How a nanobody holds a polyhydroxyalkanoic acid system protein: residue by residue

The target is a polyhydroxyalkanoic acid system protein from Planctomycetia, and the binder is a nanobody, a single antibody domain that grips mainly through three loops, CDR1 to CDR3. The structures and the changes in binding described here are all computed predictions; nobody has measured them.

Target sequence: MANYYVVVPHALGQDEALARLQRFLEDIERRYAPQVSDVRGEWEQNRLEFGFVASGLSIDGAMVVEHESVEVSGPLPLIAAMFRGRIEQTIRDELARLLQ

Starting binder sequence: QVQLVESGGGLVQAGGTLKLSCAASGSISDLDVLAWYRQAPGKQRELVASITSDGTIYYADSVKGRFTISKDNAENTLYLRMNSLKPEDTAVYYCKAAEFLGFRLYEYWGQGTQVTVSS

A model of the two together, with the target as the first chain:
């Protein structure tokens, strides 16, 4: 099983970063419709467990909001792993947008 | 849009060698996946070999050790060297390229080249 891993630094502090990142899944769903579907997520403190389907590829993961960074990681099925770098870059871009 | 054109197919006796080429109309260095598929009569199209942009290579078990995938970024060409060919390798071979941009999968296919391996 392959994995993806994204880390984005920020200087907002944990509370402000967490507040902004509440919109992460909504922004992904809205920005990438209709190729993104089955969006789901559950926050517990500073951790979001999430998943969605992108062009038929299941993308699951967890986001952890830290004081100076945000980390996102998860498994990739074999077919999705062929596009790991692009998946990571798109997630990185969305995090950066929210954290700027 | 990337256009892909295969060449190098033909008739060869069992045990023989062929080298397939797939010429791309644009840069292949930006594509996430380059692959060869084949489709034998009456069967579904199957993945034969692939190479990702980071250089990771995959082979189907049926061809491992006999086929070699490679690419030339300067010539925008993907290759498949096929050694020790068997009659069961007879198929139309397709070149495929793919990229995943903004969570959208883009796939590009060639028209195919026939490979026939005689007993």
């Amino acid at each position: 099983m392959a994995n993806y891993y994204v880390v984005v630094p920020h200087a907002l502090g944990q509370d402000e970063a967490l507040a902004r990142l509440q919109r992460f899944l909504e922004d992904i769903e809205r920005r990438y419709a209709p190729q993104v579907s089955d969006v789901r997520g559950e926050w517990e403190q500073n951790r979001l467990e999430f998943g969605f389907v992108a062009s038929g590829l299941s993308i699951d993961g967890a986001m952890v909001v830290e004081h100076e960074s945000v980390e996102v990681s998860g498994p990739l099925p074999l077919i999705a792993a062929m596009f790991r770098g692009r998946i990571e870059q798109t997630i990185r871009d969305e995090l950066a947008r929210l954290l700027q | 849009q990337v256009q892909l054109v295969e060449s190098g197919g033909g008739l060869v006796q069992a045990g023989g060698t062929l080298k397939l080429s797939c010429a791309a109309s644009g840069s292949i260095s930006d594509l996430d996946v380059l692959a060869w598929y084949r489709q034998a009569p009456g069967k579904q199209r199957e993945l034969v070999a692939s190479i990702t942009s980071d250089g990771t290579i995959y082979y189907a078990d049926s061809v491992k050790g006999r086929f070699t995938i490679s690419k030339d970024n300067a010539e925008n060409t993907l290759y498949l060297r096929m050694n020790s060919l068997k009659p069961e390798d007879t198929a139309v071979y397709y070149c495929k390229a793919a990229e995943f941009l903004g969570f959208r999968l883009y796939e590009y296919w060639g028209q195919g080249t026939q490979v026939t391996v005689s007993s």

Residues are numbered sequentially along each chain. The target's site combines helical residues, among them Ile28, Tyr32, Leu78, Met82, Phe83, Arg86, Ile87 and Thr90, with strand residues Phe52, Ala54, Leu57 and Ile59 and loop residues Gln35, Val36 and Ser55. Much of it is greasy, with Arg86 adding positive charge. In the starting model, the binder's CDR3 covers most of this surface, CDR1 reaches Met82, Phe83 and Arg86, and CDR2 touches Met82. Each mutant below is compared with the parent, the best design so far, and replaces it only if it is predicted to bind better.

I'm worried that p.Thr52Phe might wreck binding. Should I be? In the starting design, the parent here, Thr52 sits in CDR2 and rests against the target's Met82. Yes, binding is predicted to worsen by a large margin, so Thr52 stays. The model finds no reliable placement for Phe52. A plausible reason is size: the aromatic ring is much bulkier than threonine.

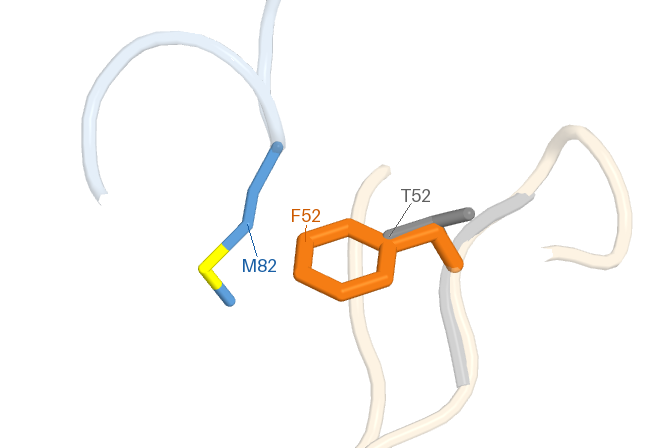
Close-up of p.Thr52Phe near the target's Met82, with the variant laid onto the parent's pose; the old side chain is gray, the new one orange and the target blue. Throughout, dashed lines are the polar contacts of just the one model drawn; the discussion ignores those that don't recur across predictions.

Does p.Arg104Ser improve binding, or is it a liability? Arg104, in CDR3, lies against the target's Gln35. It's a predicted liability, a plain one, and the parent is kept. Ser104 still touches Gln35, so the contact list alone doesn't explain the loss. Serine is shorter and uncharged, and may simply cover less of the target.

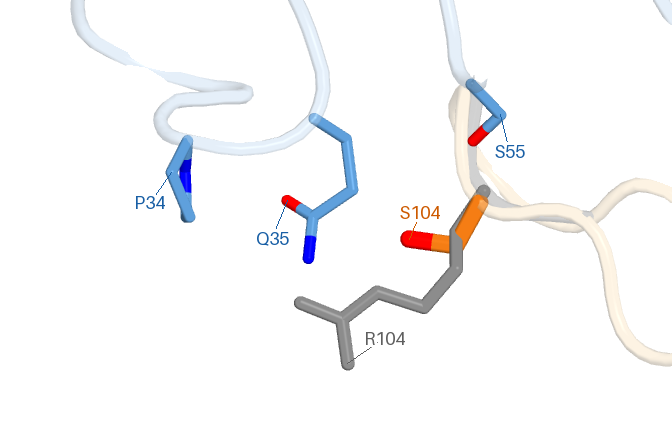
Close-up of p.Arg104Ser beside the target's Pro34, Gln35 and Ser55.

Is pairing p.Thr52Lys with p.Leu101Pro predicted to bind the target more tightly than the parent does? Thr52 touches Met82, while Leu101 in CDR3 packs against Arg86 of the target. No, binding is predicted to weaken plainly, and neither mutation is carried forward. Lys52 still reaches Met82, but Pro101 has only a marginal contact with Arg86, and the binder's Phe103 loses its contact with Ile28. Those losses may contribute, though the pair can't tell us which mutation matters more.

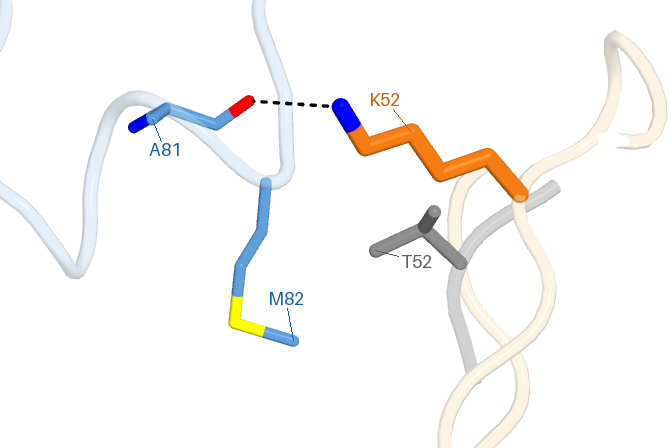
Close-up of p.Thr52Lys, one of the pair, near the target's Ala81 and Met82.

How does combining p.Phe100Leu and p.Gly102Ile alter the way the binder recognises the target? Phe100 packs among the target's Ala54, Leu57, Phe83 and Ile87, and the backbone of Gly102 hydrogen-bonds to Gln35. Recognition is predicted to worsen greatly, so both original residues remain. Neither new residue has a dependable modelled position. Glycine has no side chain, so isoleucine brings new bulk to position 102, but this pair doesn't separate that effect from the loss of the aromatic ring at 100.

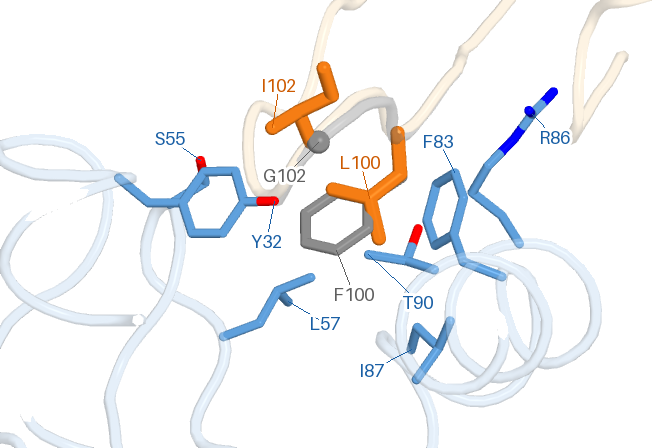
Close-up of p.Phe100Leu and p.Gly102Ile near the target's Tyr32, Leu57, Phe83, Arg86 and Ile87.

Would p.Leu105Ser likely compromise the hold of the binder on the target? Leu105, near the end of CDR3, packs on the target's Phe83, and its backbone hydrogen-bonds to Ser55. Yes, it likely compromises it, with a large predicted loss, and the parent stands. No trustworthy pose emerges for Ser105. The small, polar side chain probably can't replace leucine's greasy contact with Phe83.

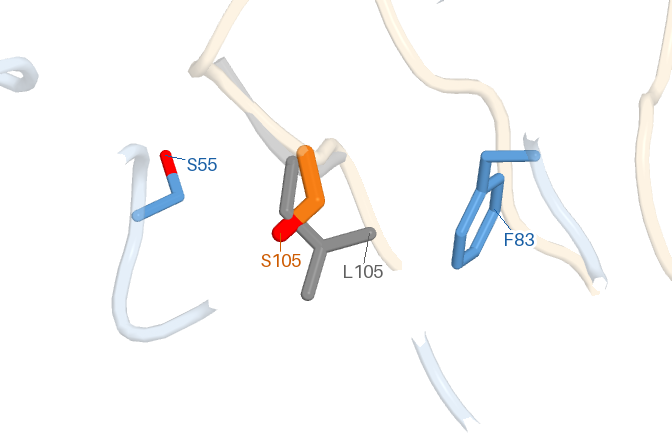
Close-up of p.Leu105Ser by the target's Ser55 and Phe83, with the variant laid onto the parent's pose.

If it isn't too much trouble, could you let me know whether p.Leu105Phe is likely to hurt the interaction with the target? The position is the same, with leucine again touching Phe83 and its backbone bonded to Ser55, but now the replacement is large and greasy. Yes, it likely hurts it, and the predicted drop is again large. Leu105 is retained. The model can't place Phe105 with confidence. Staying hydrophobic isn't enough here; the ring's extra size may be the trouble.

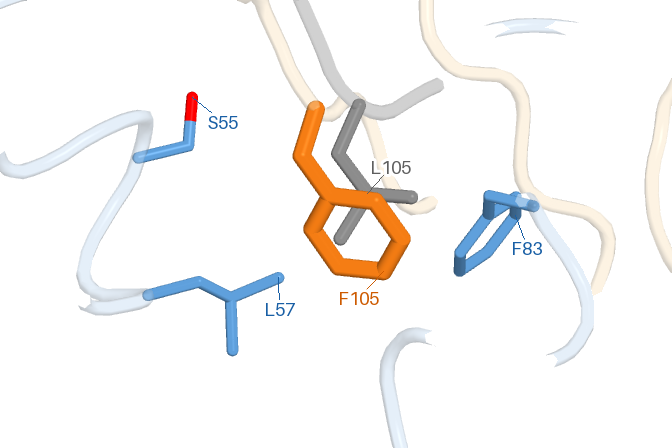
Close-up of p.Leu105Phe near the target's Ser55, Leu57 and Phe83.

Should I worry that p.Arg104Asn might wreck binding? Arg104 lies against Gln35, as before, and asparagine is polar but shorter and uncharged. Yes, binding is predicted to worsen, plainly rather than drastically, and the parent doesn't change. Asn104 keeps the Gln35 contact. Around it, Phe100 gains packing and a backbone hydrogen bond to Arg86 but gives up Ala54, while Asp30 loses its backbone bond to Arg86 and Leu101 its packing there. As with serine, the missing length and charge may matter.

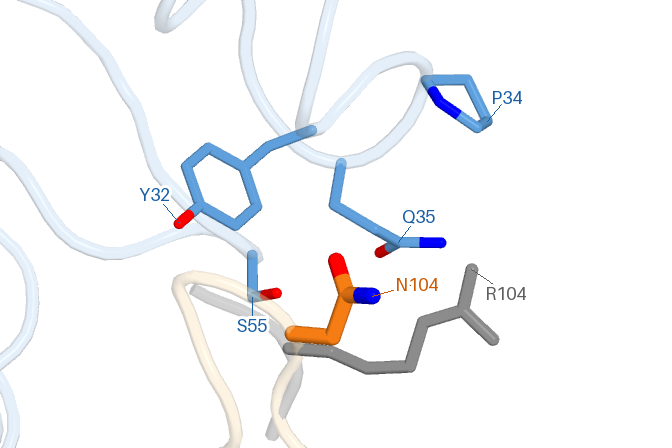
Close-up of p.Arg104Asn near the target's Tyr32, Pro34, Gln35 and Ser55.

Is p.Asp32Glu an improvement for binding, or a liability? Asp32, in CDR1, forms a salt bridge with the target's Arg86 and also packs on Arg86 and Phe83. It's a liability, with a large predicted loss, so Asp32 stays. Glutamate carries the same negative charge, yet its pose is unreliable. Since the charge is conserved, the longer side chain is the likelier problem.

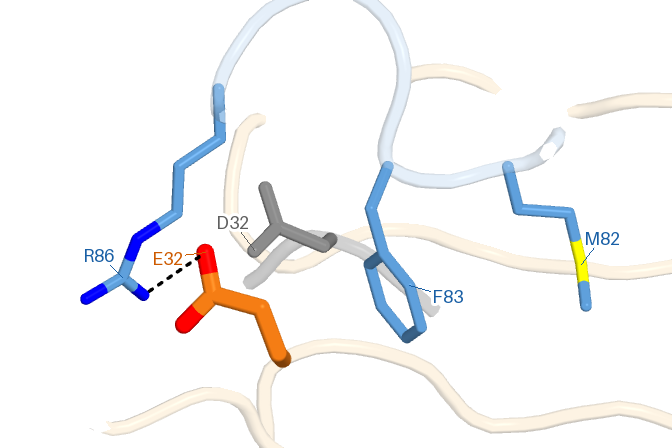
Close-up of p.Asp32Glu near the target's Met82, Phe83 and Arg86.

Does p.Phe103Tyr lead to better predicted binding than the parent's? Phe103 is the most widely connected CDR3 residue, packing on the target's Ile28, Tyr32, Val36, Phe52, Ala54, Ile59 and Thr90, with a backbone hydrogen bond to Ser55. No, binding is predicted to weaken greatly, and phenylalanine is kept. Tyr103 has no dependable placement. The two rings are alike, so the added polar hydroxyl may be what this largely greasy pocket tolerates poorly.

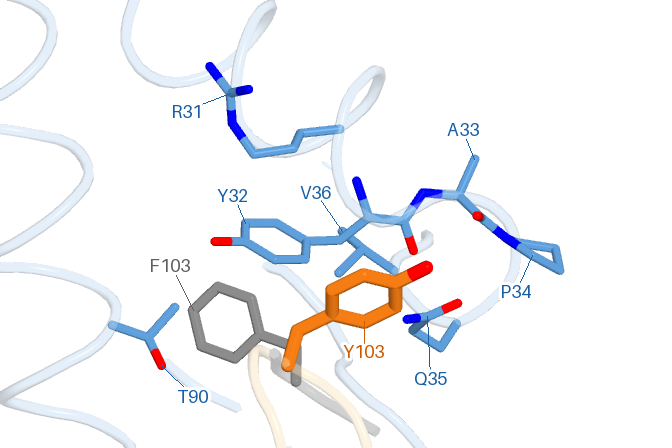
Close-up of p.Phe103Tyr near the target's Tyr32, Gln35, Val36 and Thr90, with the variant laid onto the parent's pose.

How do p.Asp32Gln and p.Gly102Ile, made together, change the binder's recognition of the target? Asp32 supplies the salt bridge to Arg86, and Gly102 the backbone hydrogen bond to Gln35. Recognition is predicted to worsen by a large margin; the parent remains as it was. Neither replacement is placed reliably. Glutamine has no charge to pair with Arg86, which could account for part of the loss, but isoleucine at 102 could too.

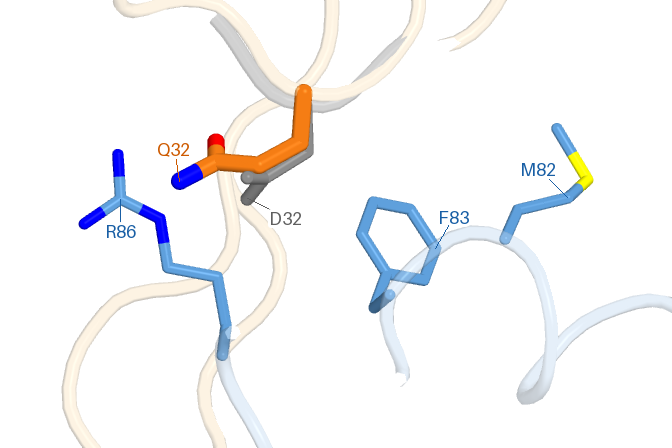
Close-up of p.Asp32Gln, one of the pair, near the target's Met82, Phe83 and Arg86, with the variant laid onto the parent's pose.

Would p.Phe100Tyr be likely to loosen the binder's hold? Phe100 packs on Ala54, Leu57, Phe83 and Ile87, all nonpolar target residues. Yes, it likely does, and the predicted loss is large. The parent keeps Phe100. The model offers no settled position for Tyr100. A polar hydroxyl in such greasy company is a reasonable suspect.

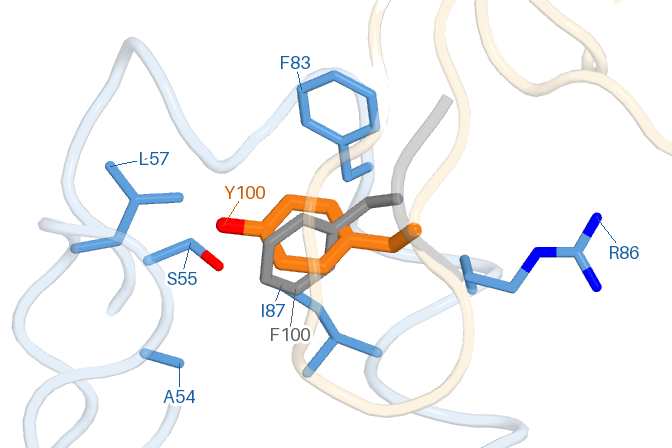
Close-up of p.Phe100Tyr near the target's Ala54, Leu57, Phe83, Arg86 and Ile87.

Could you let me know whether p.Asp30Glu plus p.Leu105Phe is likely to hurt the interaction? Asp30 in CDR1 makes a backbone hydrogen bond to Arg86, while Leu105 packs on Phe83 and bonds through its backbone to Ser55. Yes, it likely hurts it, and badly, so neither mutation is adopted. Both new residues lack a credible pose. Phe105 is also predicted to do great harm alone, so this pair says little about Glu30.

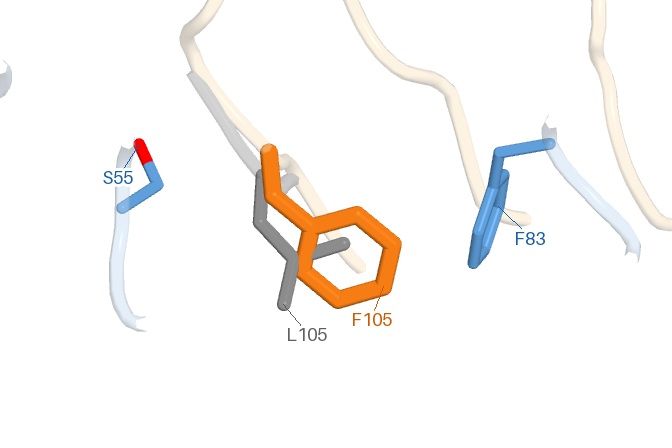
Close-up of p.Leu105Phe, one of the pair, near the target's Ser55 and Phe83.

I'm worried that p.Ser50Phe might wreck binding. Should I be? Ser50, in CDR2, makes only a slight contact with the target's Met82, and phenylalanine is far larger. No, it should enhance it: binding is predicted to be better, and Phe50 joins the parent. It packs on Leu78 and Met82, while the binder's Leu47 gains Met82 and Tyr58 gains Leu78. Asp30's backbone bond to Arg86 and Phe103's contact with Ile28 disappear. The broader greasy contact probably outweighs them.

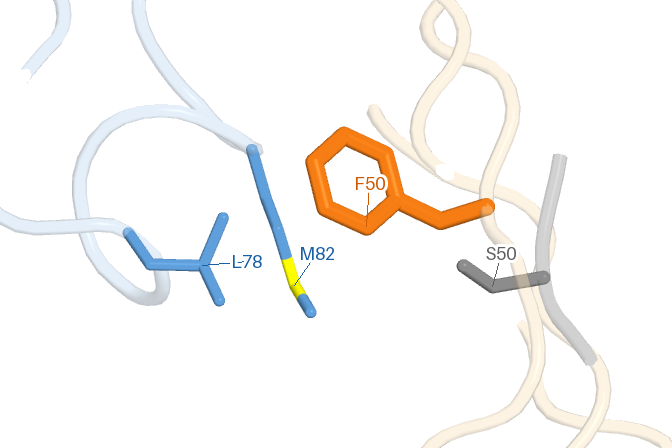
Close-up of p.Ser50Phe near the target's Leu78 and Met82.

With Phe50 in place, does p.Val33Ser improve binding, or is it a liability? Val33 in CDR1 packs on the target's Met82 and Phe83, so serine gives up greasy surface. It improves binding, according to the prediction, and Ser33 is carried forward. It still touches Met82 but no longer Phe83. The contacts don't explain why this helps.

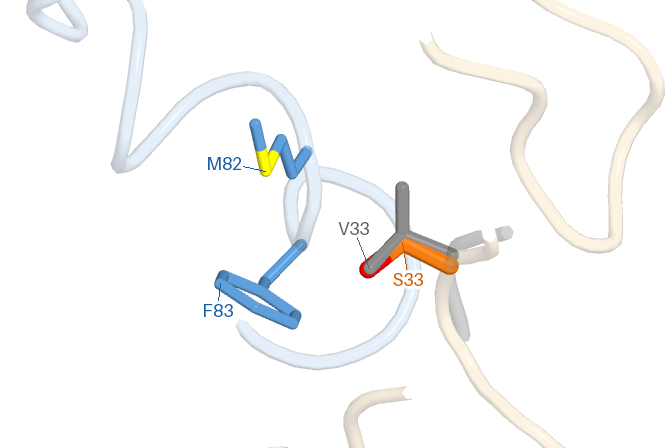
Close-up of p.Val33Ser near the target's Met82 and Phe83.

Is p.Gly102Asp predicted to outdo the parent, which now has Phe50 and Ser33? Gly102's backbone hydrogen-bonds to Gln35. No; predicted binding roughly matches the parent's, and Gly102 is kept. Asp102 retains the backbone bond and adds packing on the target's Tyr32. That extra contact seems to bring no net gain.

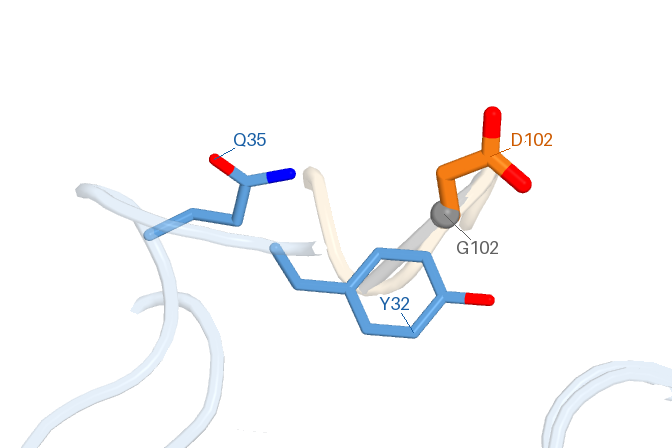
Close-up of p.Gly102Asp near the target's Tyr32 and Gln35.

How does the double mutation p.Phe100Leu and p.Leu101Ile alter recognition? Phe100 packs on Ala54, Leu57, Phe83 and Ile87, and Leu101 on Arg86. Recognition is predicted to improve, and both mutations enter the parent. Leu100 keeps Leu57, Phe83 and Ile87, loses Ala54, and gains a backbone hydrogen bond to Arg86. Ile101 has no steady contact with the target, and Gly102's bond to Gln35 is lost. The new link to Arg86 may help, but the credit belongs to the pair.

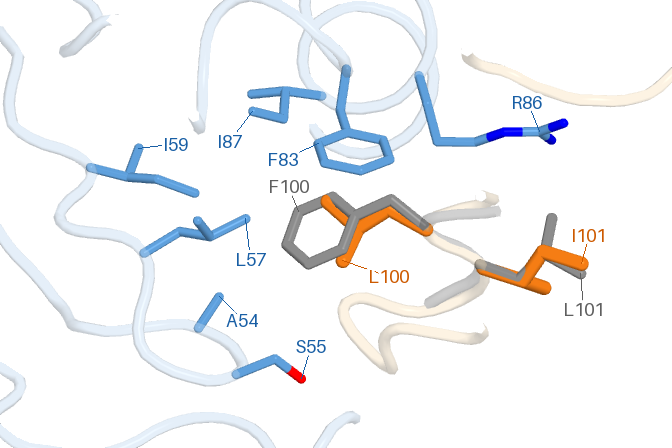
Close-up of p.Phe100Leu and p.Leu101Ile near the target's Ala54, Leu57, Phe83, Arg86 and Ile87.

Would p.Phe103Ser likely compromise the binder's hold on the target? In the updated parent, Phe103 packs on Tyr32, Val36, Phe52, Ala54, Ile59 and Thr90, and its backbone still bonds to Ser55. Yes, it likely does, with a large predicted loss, so Phe103 remains. Ser103 can't be placed confidently. A small polar side chain probably can't fill the space of an aromatic ring.

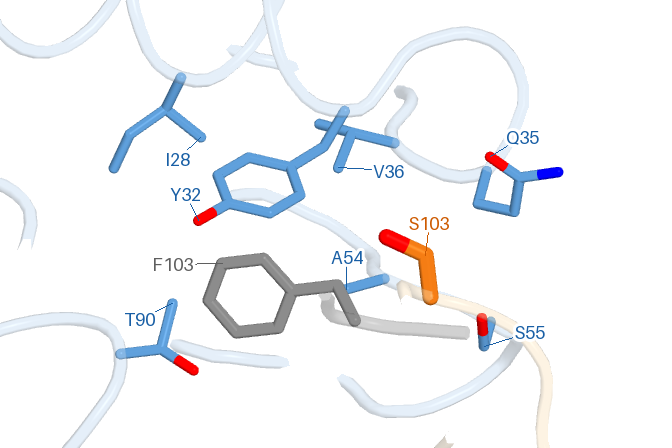
Close-up of p.Phe103Ser near the target's Tyr32, Val36, Ala54, Ser55 and Thr90.

Is p.Leu100Val, a trim of one carbon, likely to hurt the interaction with the target? Leu100 packs on Leu57, Phe83 and Ile87 and bonds through its backbone to Arg86. Yes, it likely hurts it, and the predicted loss is large; Leu100 stays. Val100 keeps Phe83 and the backbone bond and packs on Arg86, but misses Leu57 and Ile87. Nearby, Phe103 loses Ala54 and Ile59. The shorter side chain probably fills the greasy pocket less well.

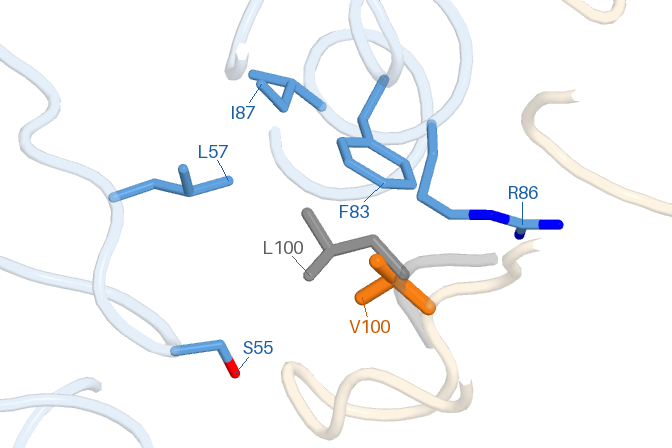
Close-up of p.Leu100Val near the target's Leu57, Phe83, Arg86 and Ile87.

The overall best design therefore carries p.Ser50Phe, p.Val33Ser, p.Phe100Leu and p.Leu101Ile, and its predicted binding is far better than the starting design's.

Final binder sequence: QVQLVESGGGLVQAGGTLKLSCAASGSISDLDSLAWYRQAPGKQRELVAFITSDGTIYYADSVKGRFTISKDNAENTLYLRMNSLKPEDTAVYYCKAAELIGFRLYEYWGQGTQVTVSS

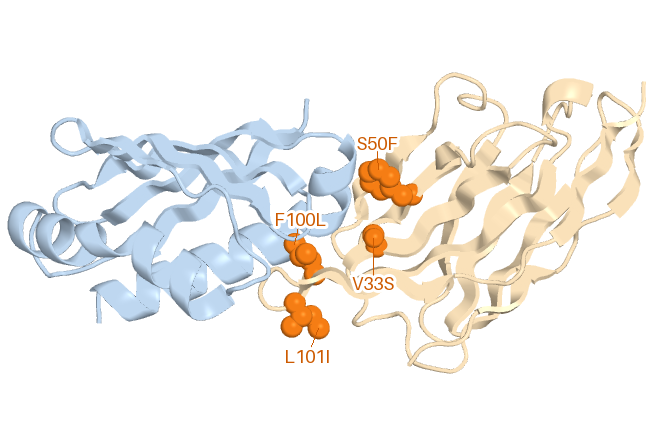
The whole final complex, with the target pale blue, the binder pale orange and the side chains that differ from the start shown as orange spheres.

What does this target want from a binder? The predictions favor a greasy CDR3 core with closely matched sizes. Position 103 needs phenylalanine: neither tyrosine nor serine substitutes well. Position 105 favors leucine over both a small polar residue and a larger ring. At 100, leucine works alongside Ile101, while valine seems too short and tyrosine too polar. Leucine at 100 also appears in a failing pair with Ile102, so its neighbors may matter.

Around that core, Asp32 is best left alone to pair with the target's Arg86; glutamate is predicted to be much worse, and glutamine fares badly in a pair. Arg104 is favored over serine or asparagine. In CDR2, a large aromatic residue at 50 suits Leu78 and Met82, yet the same residue at 52 is predicted to do great harm, so threonine is the safer choice there. Serine is favored over valine at 33, for reasons the contacts leave open. At 102, aspartate is tolerated, but isoleucine appears only in pairs that fail, so bulk there deserves caution rather than a firm ban.